V-type ATP synthase subunit F from Eubacteriales is the target here.

Target sequence: MRYKIAAMGRPDEVFPFLQIGIDTFAPEGGNALSRQVAGLVKEGYALFFVSQDCLAKNPALLSSYDHHPSVTIVPIPGLVSEQSLGLERIQSMVEKALGQNIL

Starting nanobody, numbered sequentially along the chain shown: QVQLQESGGGLVQAGGSLRLSCAASGSISGIIGMGWYRQAPGKLRELVAAIFKSGRITYADSVKGRFTISRDNAKNTVYLQMNSLKAEDTAVYYCNAYDLRGSVLDVYWGQGTQVTVSS

This is the structural model for those sequences.
């Protein structure tokens, strides 16, 4: 079974994902985010790492995919603080998602 | 392409032990983790244990303390040591592998091996 992984957020929030080869996307504003995610699902994306700031502005996104059989939304920590996501941390986030989410 | 070959299933009395093996072959350089799932009749397939390249290990709550997952990196083989087996452990056990290349995740499955725990 083949899935694609996406990371969504501001450039500084998603850059660590890009460094390990994960596709990154700038979130569209307002209600367009849900349409953007649905379009990506049609393209084969199934695991979405979305910044906490983005999810706070679009709270319906998580509930739209609660209990979805093949699509999982995982919040990533906001980068408002100085905390940066290193390669080892991104690998750990992916592994944790796979071990807890059944794709 | 990844191929998974399971072995070690069978019939065992409650309280007994079994050791499952799963060997990965083919284009295995992208594998970031391997694990075991099980499916009992009329139930959904559920995670039993997984081991990842980083050394992270996950167990289902129902098997913690009784099952141990391990990996031989030289052989690209994972093992599931199942101790103190119970009737509720009866299921088909499937090996899986997570192959991550860039943004693409491929999930491969073995054919499954039957484990039957008798009272």
């Amino acid at each position: 079974m083949r899935y694609k992984i996406a990371a969504m957020g501001r450039p500084d929030e998603v850059f660590p994902f890009l460094q390990i080869g994960i596709d990154t996307f700038a979130p569209e504003g307002g209600n367009a985010l849900s349409r953007q995610v649905a379009g990506l699902v049609k393209e084969g994306y199934a695991l979405f790492f979305v910044s906490q700031d983005c999810l706070a502005k679009n709270p319906a996104l998580l509930s739209s995919y609660d209990h979805h059989p093949s699509v999982t939304i995982v919040p990533i920590p906001g980068l408002v603080s100085e905390q940066s996501l290193g390669l080892e941390r991104i690998q750990s986030m992916v592994e944790k998602a796979l071990g807890q989410n059944i794709l | 392409q990844v191929q998974l070959q399971e072995s070690g299933g069978g019939l065992v009395q409650a309280g007994g032990s079994l050791r499952l093996s799963c060997a990965a072959s083919g284009s295995i350089s992208g594998i970031i983790g391997m694990g075991w799932y099980r499916q009992a009749p009329g139930k959904l397939r559920e995670l039993v244990a997984a081991i990842f390249k980083s050394g992270r290990i996950t167990y289902a709550d129902s098997v913690k303390g009784r099952f141990t997952i391990s990996r031989d990196n030289a052989k690209n083989t994972v093992y599931l040591q199942m101790n103190s087996l119970k009737a509720e452990d009866t299921a088909v056990y499937y090996c899986n592998a997570y192959d991550l290349r860039g943004s693409v995740l491929d999930v491969y499955w073995g054919q499954g091996t039957q484990v039957t725990v008798s009272s």

The structures and the binding outcomes below are all computed, with each outcome inferred from how well the interface of a predicted complex scores, and none of it is measured.

One would expect the Ile32Leu, Ala50Pro, Phe52Arg and Tyr98Trp variant, compared with the baseline, to bind the target much more tightly. In CDR2, Phe52 packs on the target's Glu95, Leu98 and Gly99, while Arg52 makes a salt bridge with Glu95 and packs on Gln91. Pro50 now packs on Glu95, where Ala50 touches nothing. In CDR3, Trp98 keeps Tyr98's contact with Leu98 and adds Gln91 and Val94. Leu32, in CDR1, gives up only light contacts. The binder also shifts, losing hydrogen bonds from Ser54 and Arg56 but gaining contacts through Tyr37. A positive arginine beside an acidic glutamate is a likely contributor, though four mutations share the credit. All four join the baseline.

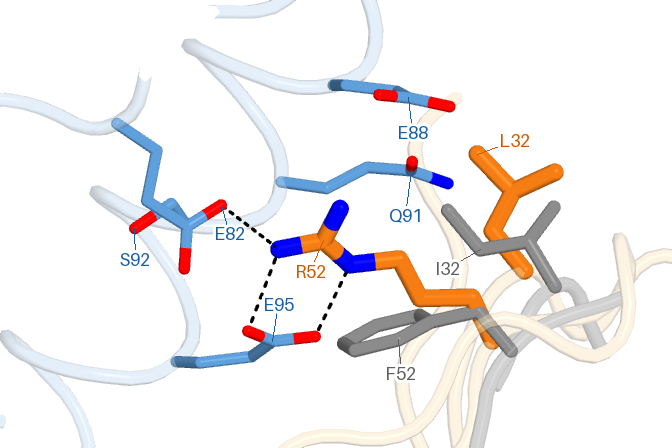
Close-up of Phe52Arg and Ile32Leu near target residues Gln91, Ser92 and Glu95, with the old side chains in gray, the new ones in orange and the target in blue. Only one of the repeated predictions is pictured each time, with dashes for its possible hydrogen bonds; the discussion ignores those that don't recur across predictions.

Quick pass on Arg52Lys, Leu100Arg, Ser103Asn and Val107Ile: predicted to hurt binding badly. Lys52 keeps the salt bridge with the target's Glu95 and adds a hydrogen bond to Ser92, so the contacts show no obvious fault there. In CDR3, Ser103 hydrogen-bonds with Ile5 and Asp23, whereas Asn103 only grazes Gly21. Arg100 swaps packing on Ile22 for Ile20 and the backbone of Gln19, and Ile107 moves its backbone pairing from Met1 to Tyr3. Losing the serine's polar contacts may matter most, but nothing isolates it. The baseline stays.

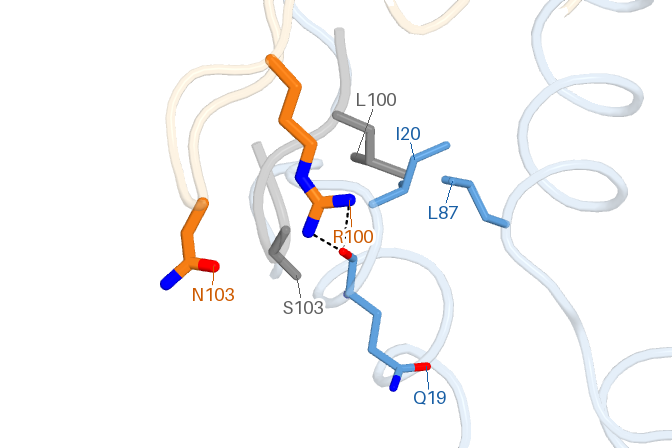
Close-up of Ser103Asn and Leu100Arg near target residues Gln19, Ile20 and Leu87.

Annotation for Gly102Met, Ser103Asn and Leu105Phe: strongly affinity-reducing, as modelled. All three sit in CDR3. Asn103 still hydrogen-bonds to the target's Asp23 but loses its bonds with Ile5. Phe105 keeps Leu105's contacts with Tyr3, Ile5 and Val94 and adds Leu47, while Met102 makes only light contact with Gly21. Asparagine is bulkier than serine and may fit this spot less well, although the three mutations can't be separated. The baseline is unchanged.

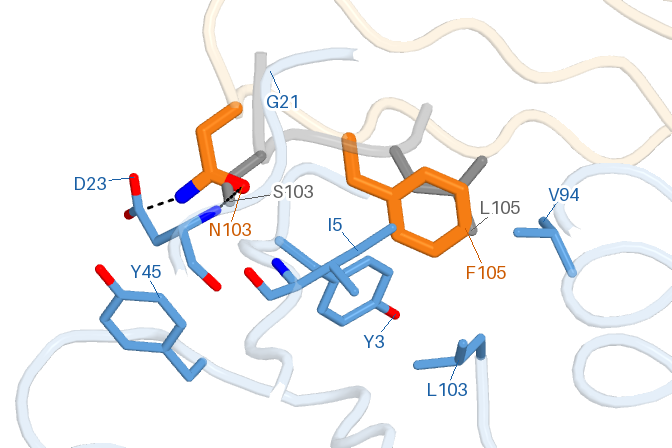
Close-up of Leu105Phe and Ser103Asn near target residues Tyr3, Ile5, Gly21, Asp23 and Val94.

What Arg56Phe with Val104Phe produces, where the target is concerned, is tighter predicted binding. Arg56, in CDR2, gives up a salt bridge with the target's Glu88, and Phe56 finds no steady contact in its place. In CDR3, Val104 packs on Arg2 alone, while Phe104 packs on both Arg2 and Lys4. The larger aromatic side chain probably covers more of these two long residues. The visible gain is at 104, but the mutations arrive together, and both enter the baseline.

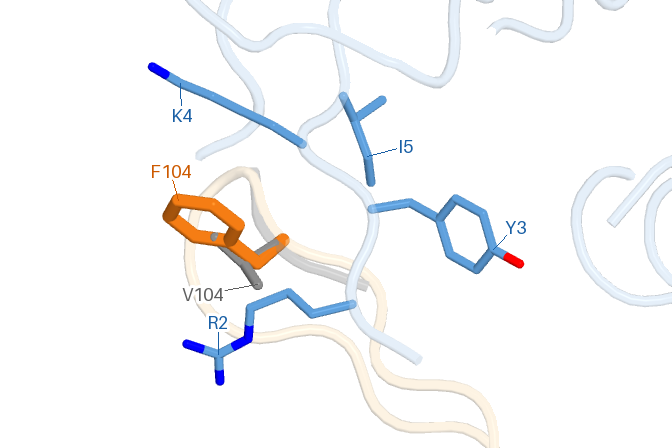
Close-up of Val104Phe near target residues Arg2, Tyr3, Lys4 and Ile5.

One would expect the Leu32Arg, Gly102Lys, Phe104Val and Leu105Phe variant, compared with the baseline, to bind the target much more weakly. Val104 loses the target's Lys4 and keeps Arg2, which fits the idea that a smaller side chain covers less here. Arg32 grazes Gln91 just as Leu32 does, Lys102 packs on Gly21, and Phe105 adds Leu98. Away from the mutations, Leu44 and Arg45 lose contacts with Gln100 and Asn101. The size of the drop isn't fully explained. None of these is kept.

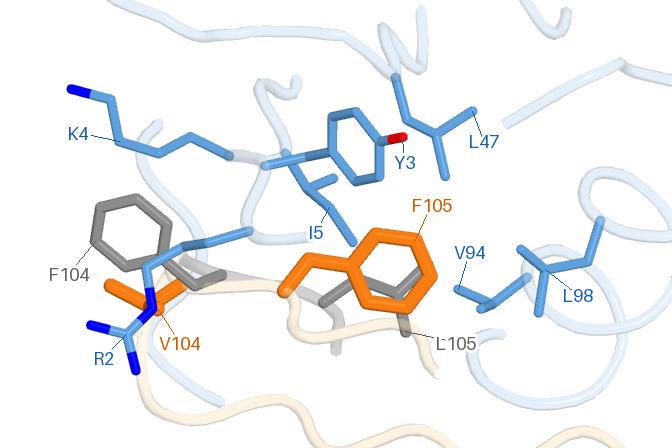
Close-up of Leu105Phe and Phe104Val near target residues Arg2, Lys4, Ile5, Val94 and Leu98.

Quick pass on Pro50Ala and Arg52Phe: this pair seems to hurt binding a great deal, by prediction. Phe52 packs on the target's Glu95, Leu98 and Gly99 but has no salt bridge with Glu95, and Ala50 drops Pro50's contact with that same residue. The binder shifts, and Tyr37 loses its contacts with Glu95, Leu98 and Gly99. A neutral phenylalanine can't answer the glutamate's charge, which is a plausible part of the loss. The baseline keeps Pro50 and Arg52.

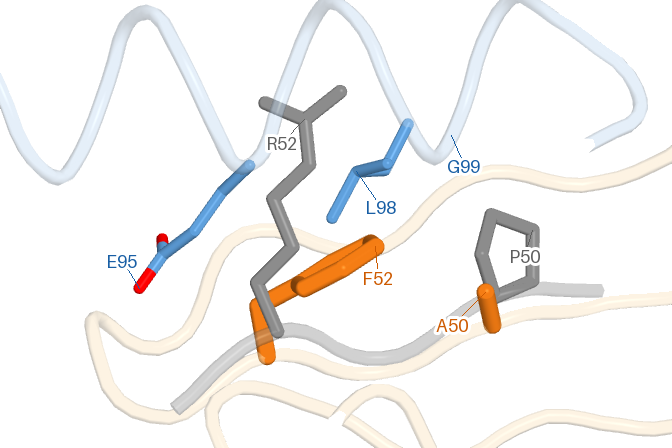
Close-up of Arg52Phe and Pro50Ala near target residues Glu95, Leu98 and Gly99.

Annotation for Asn96Val, Leu100Tyr and Ser103Gly: affinity-reducing, by prediction. Two of these CDR3 mutations add contacts: Val96 packs on the target's Leu98, and Tyr100 packs on Ile5, Ile20 and Ile22 and hydrogen-bonds to the backbone of Ile20. Gly103 keeps the backbone pairing with Ile5 but loses everything Ser103 makes with Asp23. Glycine has no side chain to form those bonds, and the extra packing elsewhere doesn't appear to compensate. The baseline stands.

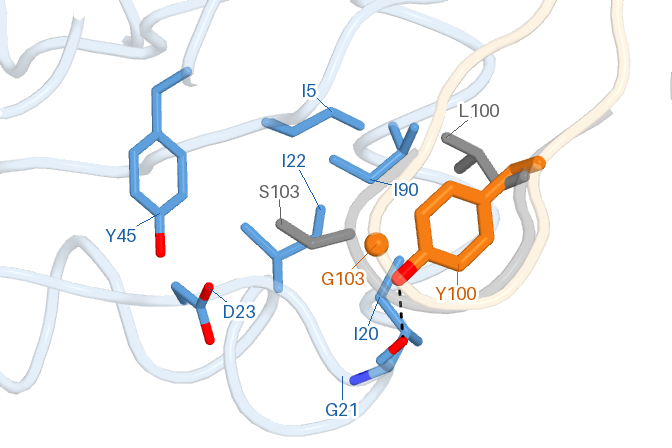
Close-up of Ser103Gly and Leu100Tyr near target residues Ile5, Ile20, Ile22 and Asp23.

What Gly102Tyr, Phe104Met, Asp106Tyr and Val107Gln produce together, where the target is concerned, is much weaker predicted binding. Asp106 makes a salt bridge with the target's Arg2, and Tyr106 only packs on it. Met104 still packs on Arg2 and Lys4 and adds Tyr3. Gln107 keeps the backbone pairing with Met1 and gains a hydrogen bond to Tyr3, while Tyr102 adds nothing firm. The missing negative charge opposite Arg2 is the clearest loss, though not an isolated one. The baseline holds.

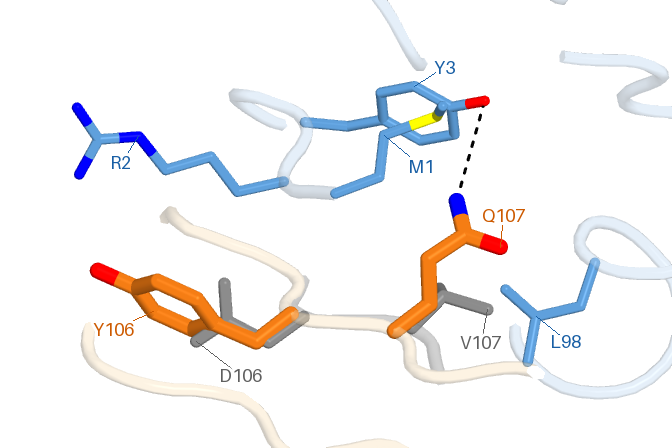
Close-up of Val107Gln and Asp106Tyr near target residues Met1, Arg2, Tyr3 and Leu98.

One would expect the Asn96Val, Ser103Leu, Phe104Gln and Val107Glu variant, compared with the baseline, to bind the target far more weakly. The model gives no trustworthy placement, so new contacts can't be read. At stake in CDR3 are Ser103's hydrogen bonds with the target's Ile5 and Asp23, Phe104's packing on Arg2 and Lys4, and Val107's packing on Tyr3 and Leu98. A charged glutamate is probably a poor substitute for valine beside Leu98. Nothing carries over.

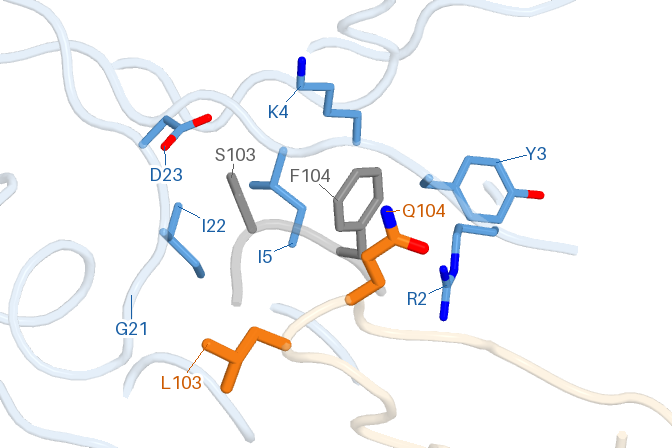
Close-up of Ser103Leu and Phe104Gln, laid onto the earlier design's pose, near target residues Arg2, Lys4, Ile5 and Asp23.

Quick pass on Gly30Ser, Arg52Phe, Gly102Arg and Phe104Asp: predicted to hurt binding severely. Phe52 again gives up the salt bridge with the target's Glu95 for packing on Glu95, Leu98 and Gly99, and Tyr37 loses its contacts as the binder shifts. Asp104 only brushes Tyr3 and Lys4. Its charge is opposite to that of Arg2 and Lys4, yet it forms no salt bridge, so charge alone seems a poor trade for aromatic bulk. Ser30 touches nothing, and Arg102 packs on Gly21. The baseline remains.

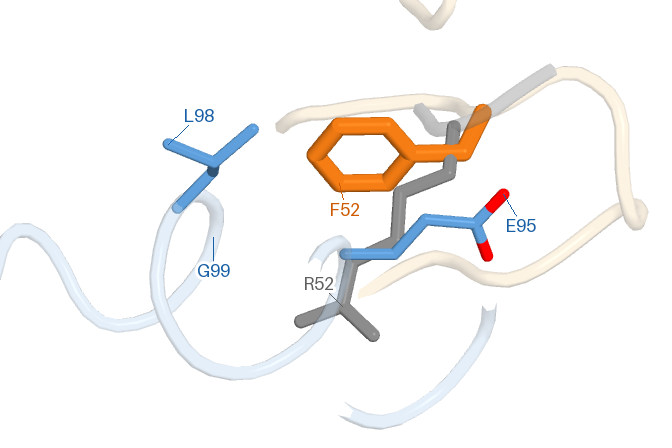
Close-up of Arg52Phe near target residues Glu95, Leu98 and Gly99.

Annotation for Arg52Leu, Ser103Asp, Phe104Leu and Leu105Ser: strongly affinity-reducing, as computed. There is no dependable pose to compare. The mutations remove the arginine that pairs with the target's Glu95 and the leucine that packs on Tyr3, Ile5 and Val94. Asp103 would also put a negative charge where Ser103 meets the target's Asp23, so repulsion is a reasonable suspicion. The baseline is untouched.

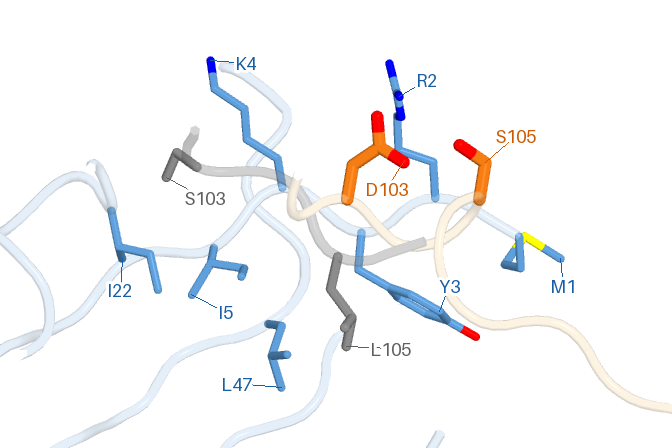
Close-up of Ser103Asp and Leu105Ser, laid onto the earlier design's pose, near target residues Tyr3, Ile5, Ile22 and Leu47.

What Leu32Arg, Leu100Val, Leu105Gln and Asp106Ser produce together, where the target is concerned, is far weaker predicted binding. Again the placement is too uncertain to list contacts. In the baseline, Leu105 packs on the target's Tyr3, Ile5 and Val94, Asp106 pairs with Arg2, and Leu32 and Leu100 touch only lightly. Serine has no charge to offer Arg2, which may be part of the problem. All four are dropped.

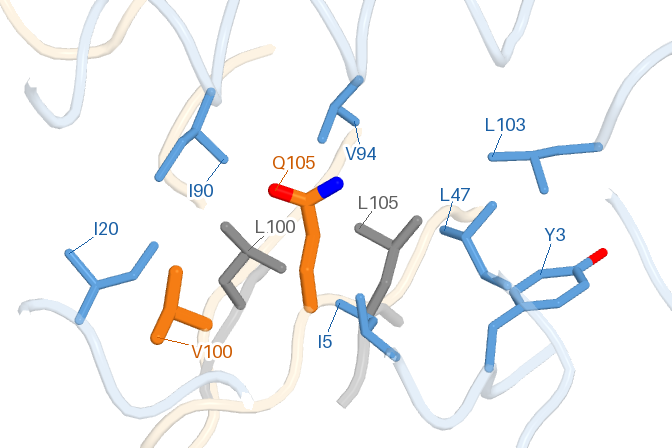
Close-up of Leu105Gln and Leu100Val, laid onto the earlier design's pose, near target residues Tyr3, Ile5, Ile20 and Val94.

One would expect the Arg52Phe, Lys53Ser and Phe104Asp variant, compared with the baseline, to bind the target much more weakly. Phe52 loses the salt bridge with the target's Glu95, and Asp104 keeps Arg2 but lets go of Lys4. After a shift, Leu32, Ser54 and Phe56 gain contacts with Glu95, while Tyr37 loses its own. These uncharged newcomers probably don't replace the arginine's charge. The baseline persists.

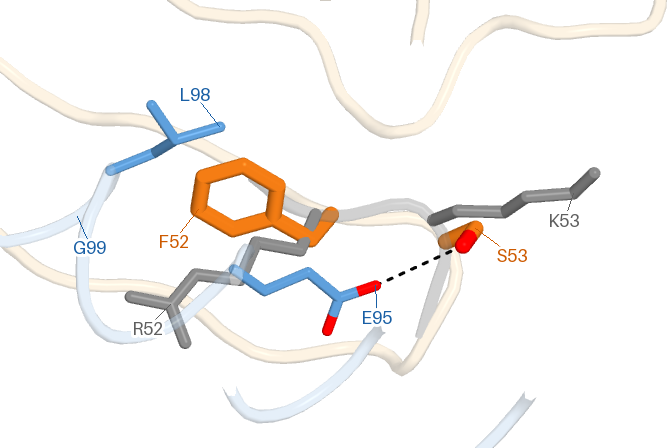
Close-up of Arg52Phe and Lys53Ser near target residues Glu95, Leu98 and Gly99.

Quick pass on Trp98Tyr, Gly102Met, Ser103Trp and Asp106Glu: the set seems to hurt binding strongly, by prediction. Tyr98 gains hydrogen bonds to the target's Gln91 and Glu95 but loses packing on Leu98. Trp103 packs on Lys4 and loses Ser103's bonds with Asp23. Glu106 preserves the salt bridge with Arg2, and Met102 makes only light contact. A large, mostly nonpolar tryptophan is a doubtful stand-in for a small polar serine. The baseline is kept.

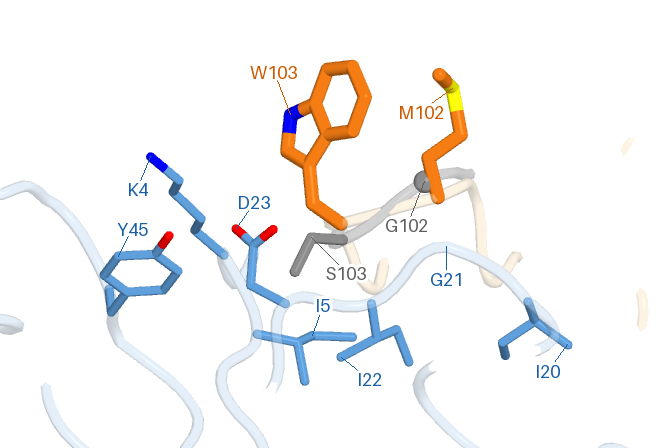
Close-up of Ser103Trp and Gly102Met near target residues Lys4, Ile5, Gly21, Ile22 and Asp23.

Annotation for Leu32Ile, Gly102Trp and Leu105Ile: strongly affinity-reducing, in the model's view. Ile105 retains every listed contact with the target's Tyr3, Ile5 and Val94, and Ile32 still grazes Gln91. Trp102 touches Ile20, Gly21 and Ile22 no more firmly than glycine does. Leu44 and Arg45 lose contacts with Gln100 and Asn101. Bulk at 102 may be unwelcome, but the contacts don't account for so large a drop. The baseline continues.

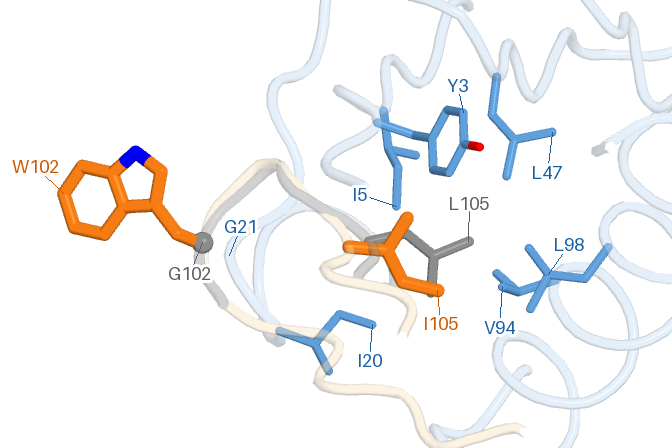
Close-up of Leu105Ile and Gly102Trp near target residues Tyr3, Ile5, Ile20, Gly21 and Val94.

What Pro50Thr, Asn96Ser, Leu100Trp and Gly102His produce together, where the target is concerned, is much weaker predicted binding. Trp100 packs widely, on the target's Ile5, Ile20, Ile22, Ile90 and Val94. Meanwhile Trp98 loses Gln91 and Val94, perhaps because the larger neighbour crowds it. Thr50 still packs on Glu95, and Ser96 and His102 touch only lightly. None is adopted.

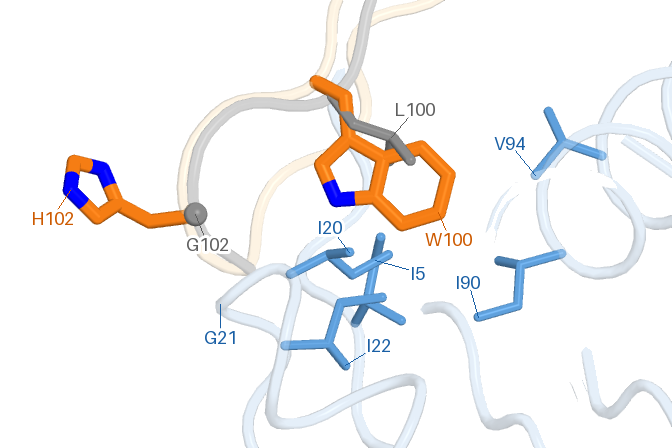
Close-up of Leu100Trp and Gly102His near target residues Ile5, Ile20, Ile22, Ile90 and Val94.

One would expect the Asn96Leu, Trp98Tyr and Leu105Glu variant, compared with the baseline, to bind the target far more weakly. No reliable pose emerges. Leu105 normally packs on the target's Tyr3, Ile5 and Val94, and a charged glutamate is likely ill-suited to that largely nonpolar patch. The baseline retains Asn96, Trp98 and Leu105.

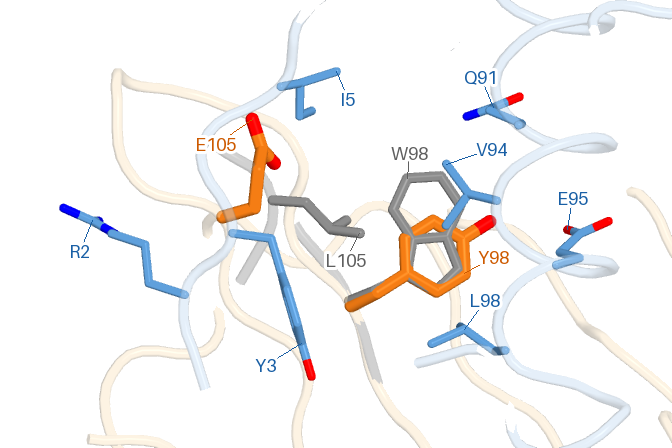
Close-up of Leu105Glu and Trp98Tyr, laid onto the earlier design's pose, near target residues Tyr3, Ile5, Gln91, Val94 and Leu98.

Quick pass on Pro50Leu, Arg52Leu and Val107Ile: predicted to hurt binding heavily. The pose is too uncertain to interpret. Leu52 can't form the salt bridge that Arg52 makes with the target's Glu95, a probable handicap, while Val107Ile is a mild change in chemistry. The baseline is still in place.

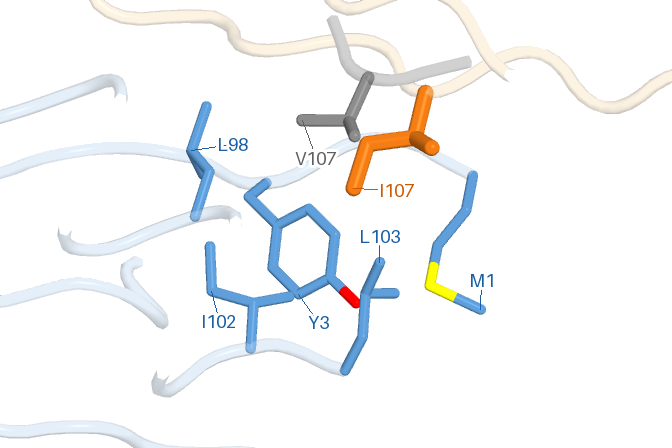
Close-up of Val107Ile near target residues Met1, Tyr3 and Leu98.

Annotation for Ile31Leu, Lys53Asn and Arg101Ile: affinity-enhancing, by prediction. In CDR2, Lys53 has no steady contact, while Asn53 hydrogen-bonds to the target's Gln91. Leu32's backbone also gains a hydrogen bond to Gln91. Leu31 touches nothing, and Ile101 only grazes Arg2. Asparagine's polar amide suits a glutamine partner, so Asn53 is the likeliest contributor, though not a proven one. All three join the baseline.

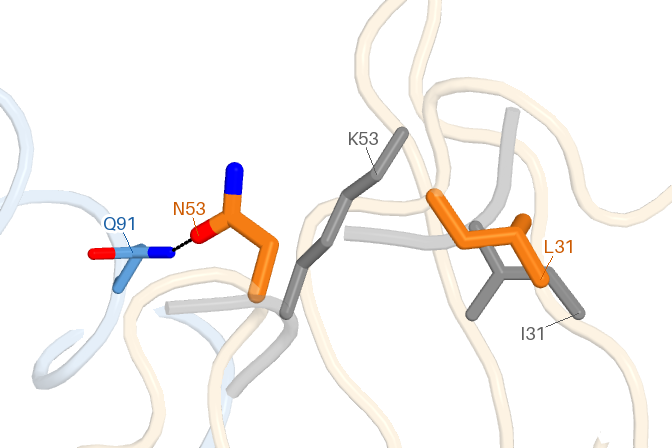
Close-up of Lys53Asn and Ile31Leu near target residue Gln91.

That makes this last design the overall best, predicted to bind far more tightly than the starting nanobody. It carries Ile31Leu, Ile32Leu, Ala50Pro, Phe52Arg, Lys53Asn, Arg56Phe, Tyr98Trp, Arg101Ile and Val104Phe.

Final sequence: QVQLQESGGGLVQAGGSLRLSCAASGSISGLLGMGWYRQAPGKLRELVAPIRNSGFITYADSVKGRFTISRDNAKNTVYLQMNSLKAEDTAVYYCNAWDLIGSFLDVYWGQGTQVTVSS

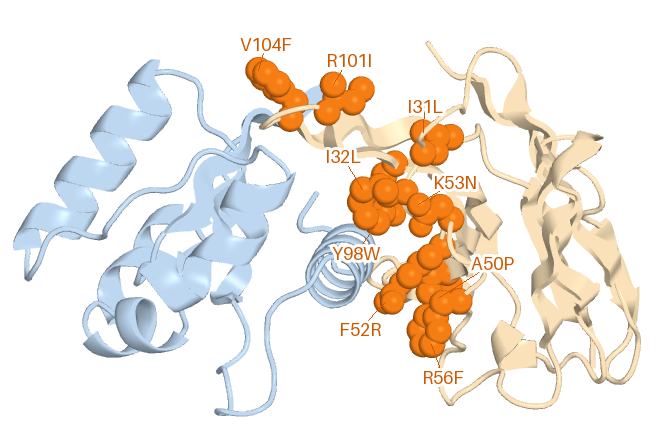
The whole final complex, with the target in pale blue, the binder in pale orange and the side chains that differ from the start as orange spheres.

So what does this target want from a binder? The predictions favor a positive side chain at 52 facing the target's Glu95. Arginine is the best seen; phenylalanine and leucine appear only in weaker designs, and so does lysine, even with its salt bridge intact. Next to it, proline at 50 and a polar asparagine at 53, within reach of Gln91, look favorable.

In CDR3, they favor a broad aromatic at 98 over Gln91, Val94 and Leu98, and phenylalanine at 104 over Arg2 and Lys4. Position 103 wants a small polar serine for Ile5 and Asp23: asparagine, glycine, leucine, aspartate and tryptophan all sit in weaker designs. Leucine at 105 and valine at 107 supply nonpolar packing, and aspartate at 106 answers Arg2. Even close relatives such as isoleucine at 105 or 107 and glutamate at 106 occur only in losing combinations.

What to avoid, on these predictions, is trading away the charge at 52, putting acidic residues at 103, 104, 105 or 107, or replacing Gly102 with anything larger. Extra packing at 100 doesn't rescue a design either. Nearly all of these lessons come from mutations made together, so treat each as a lean, not a rule, and test single changes before relying on one.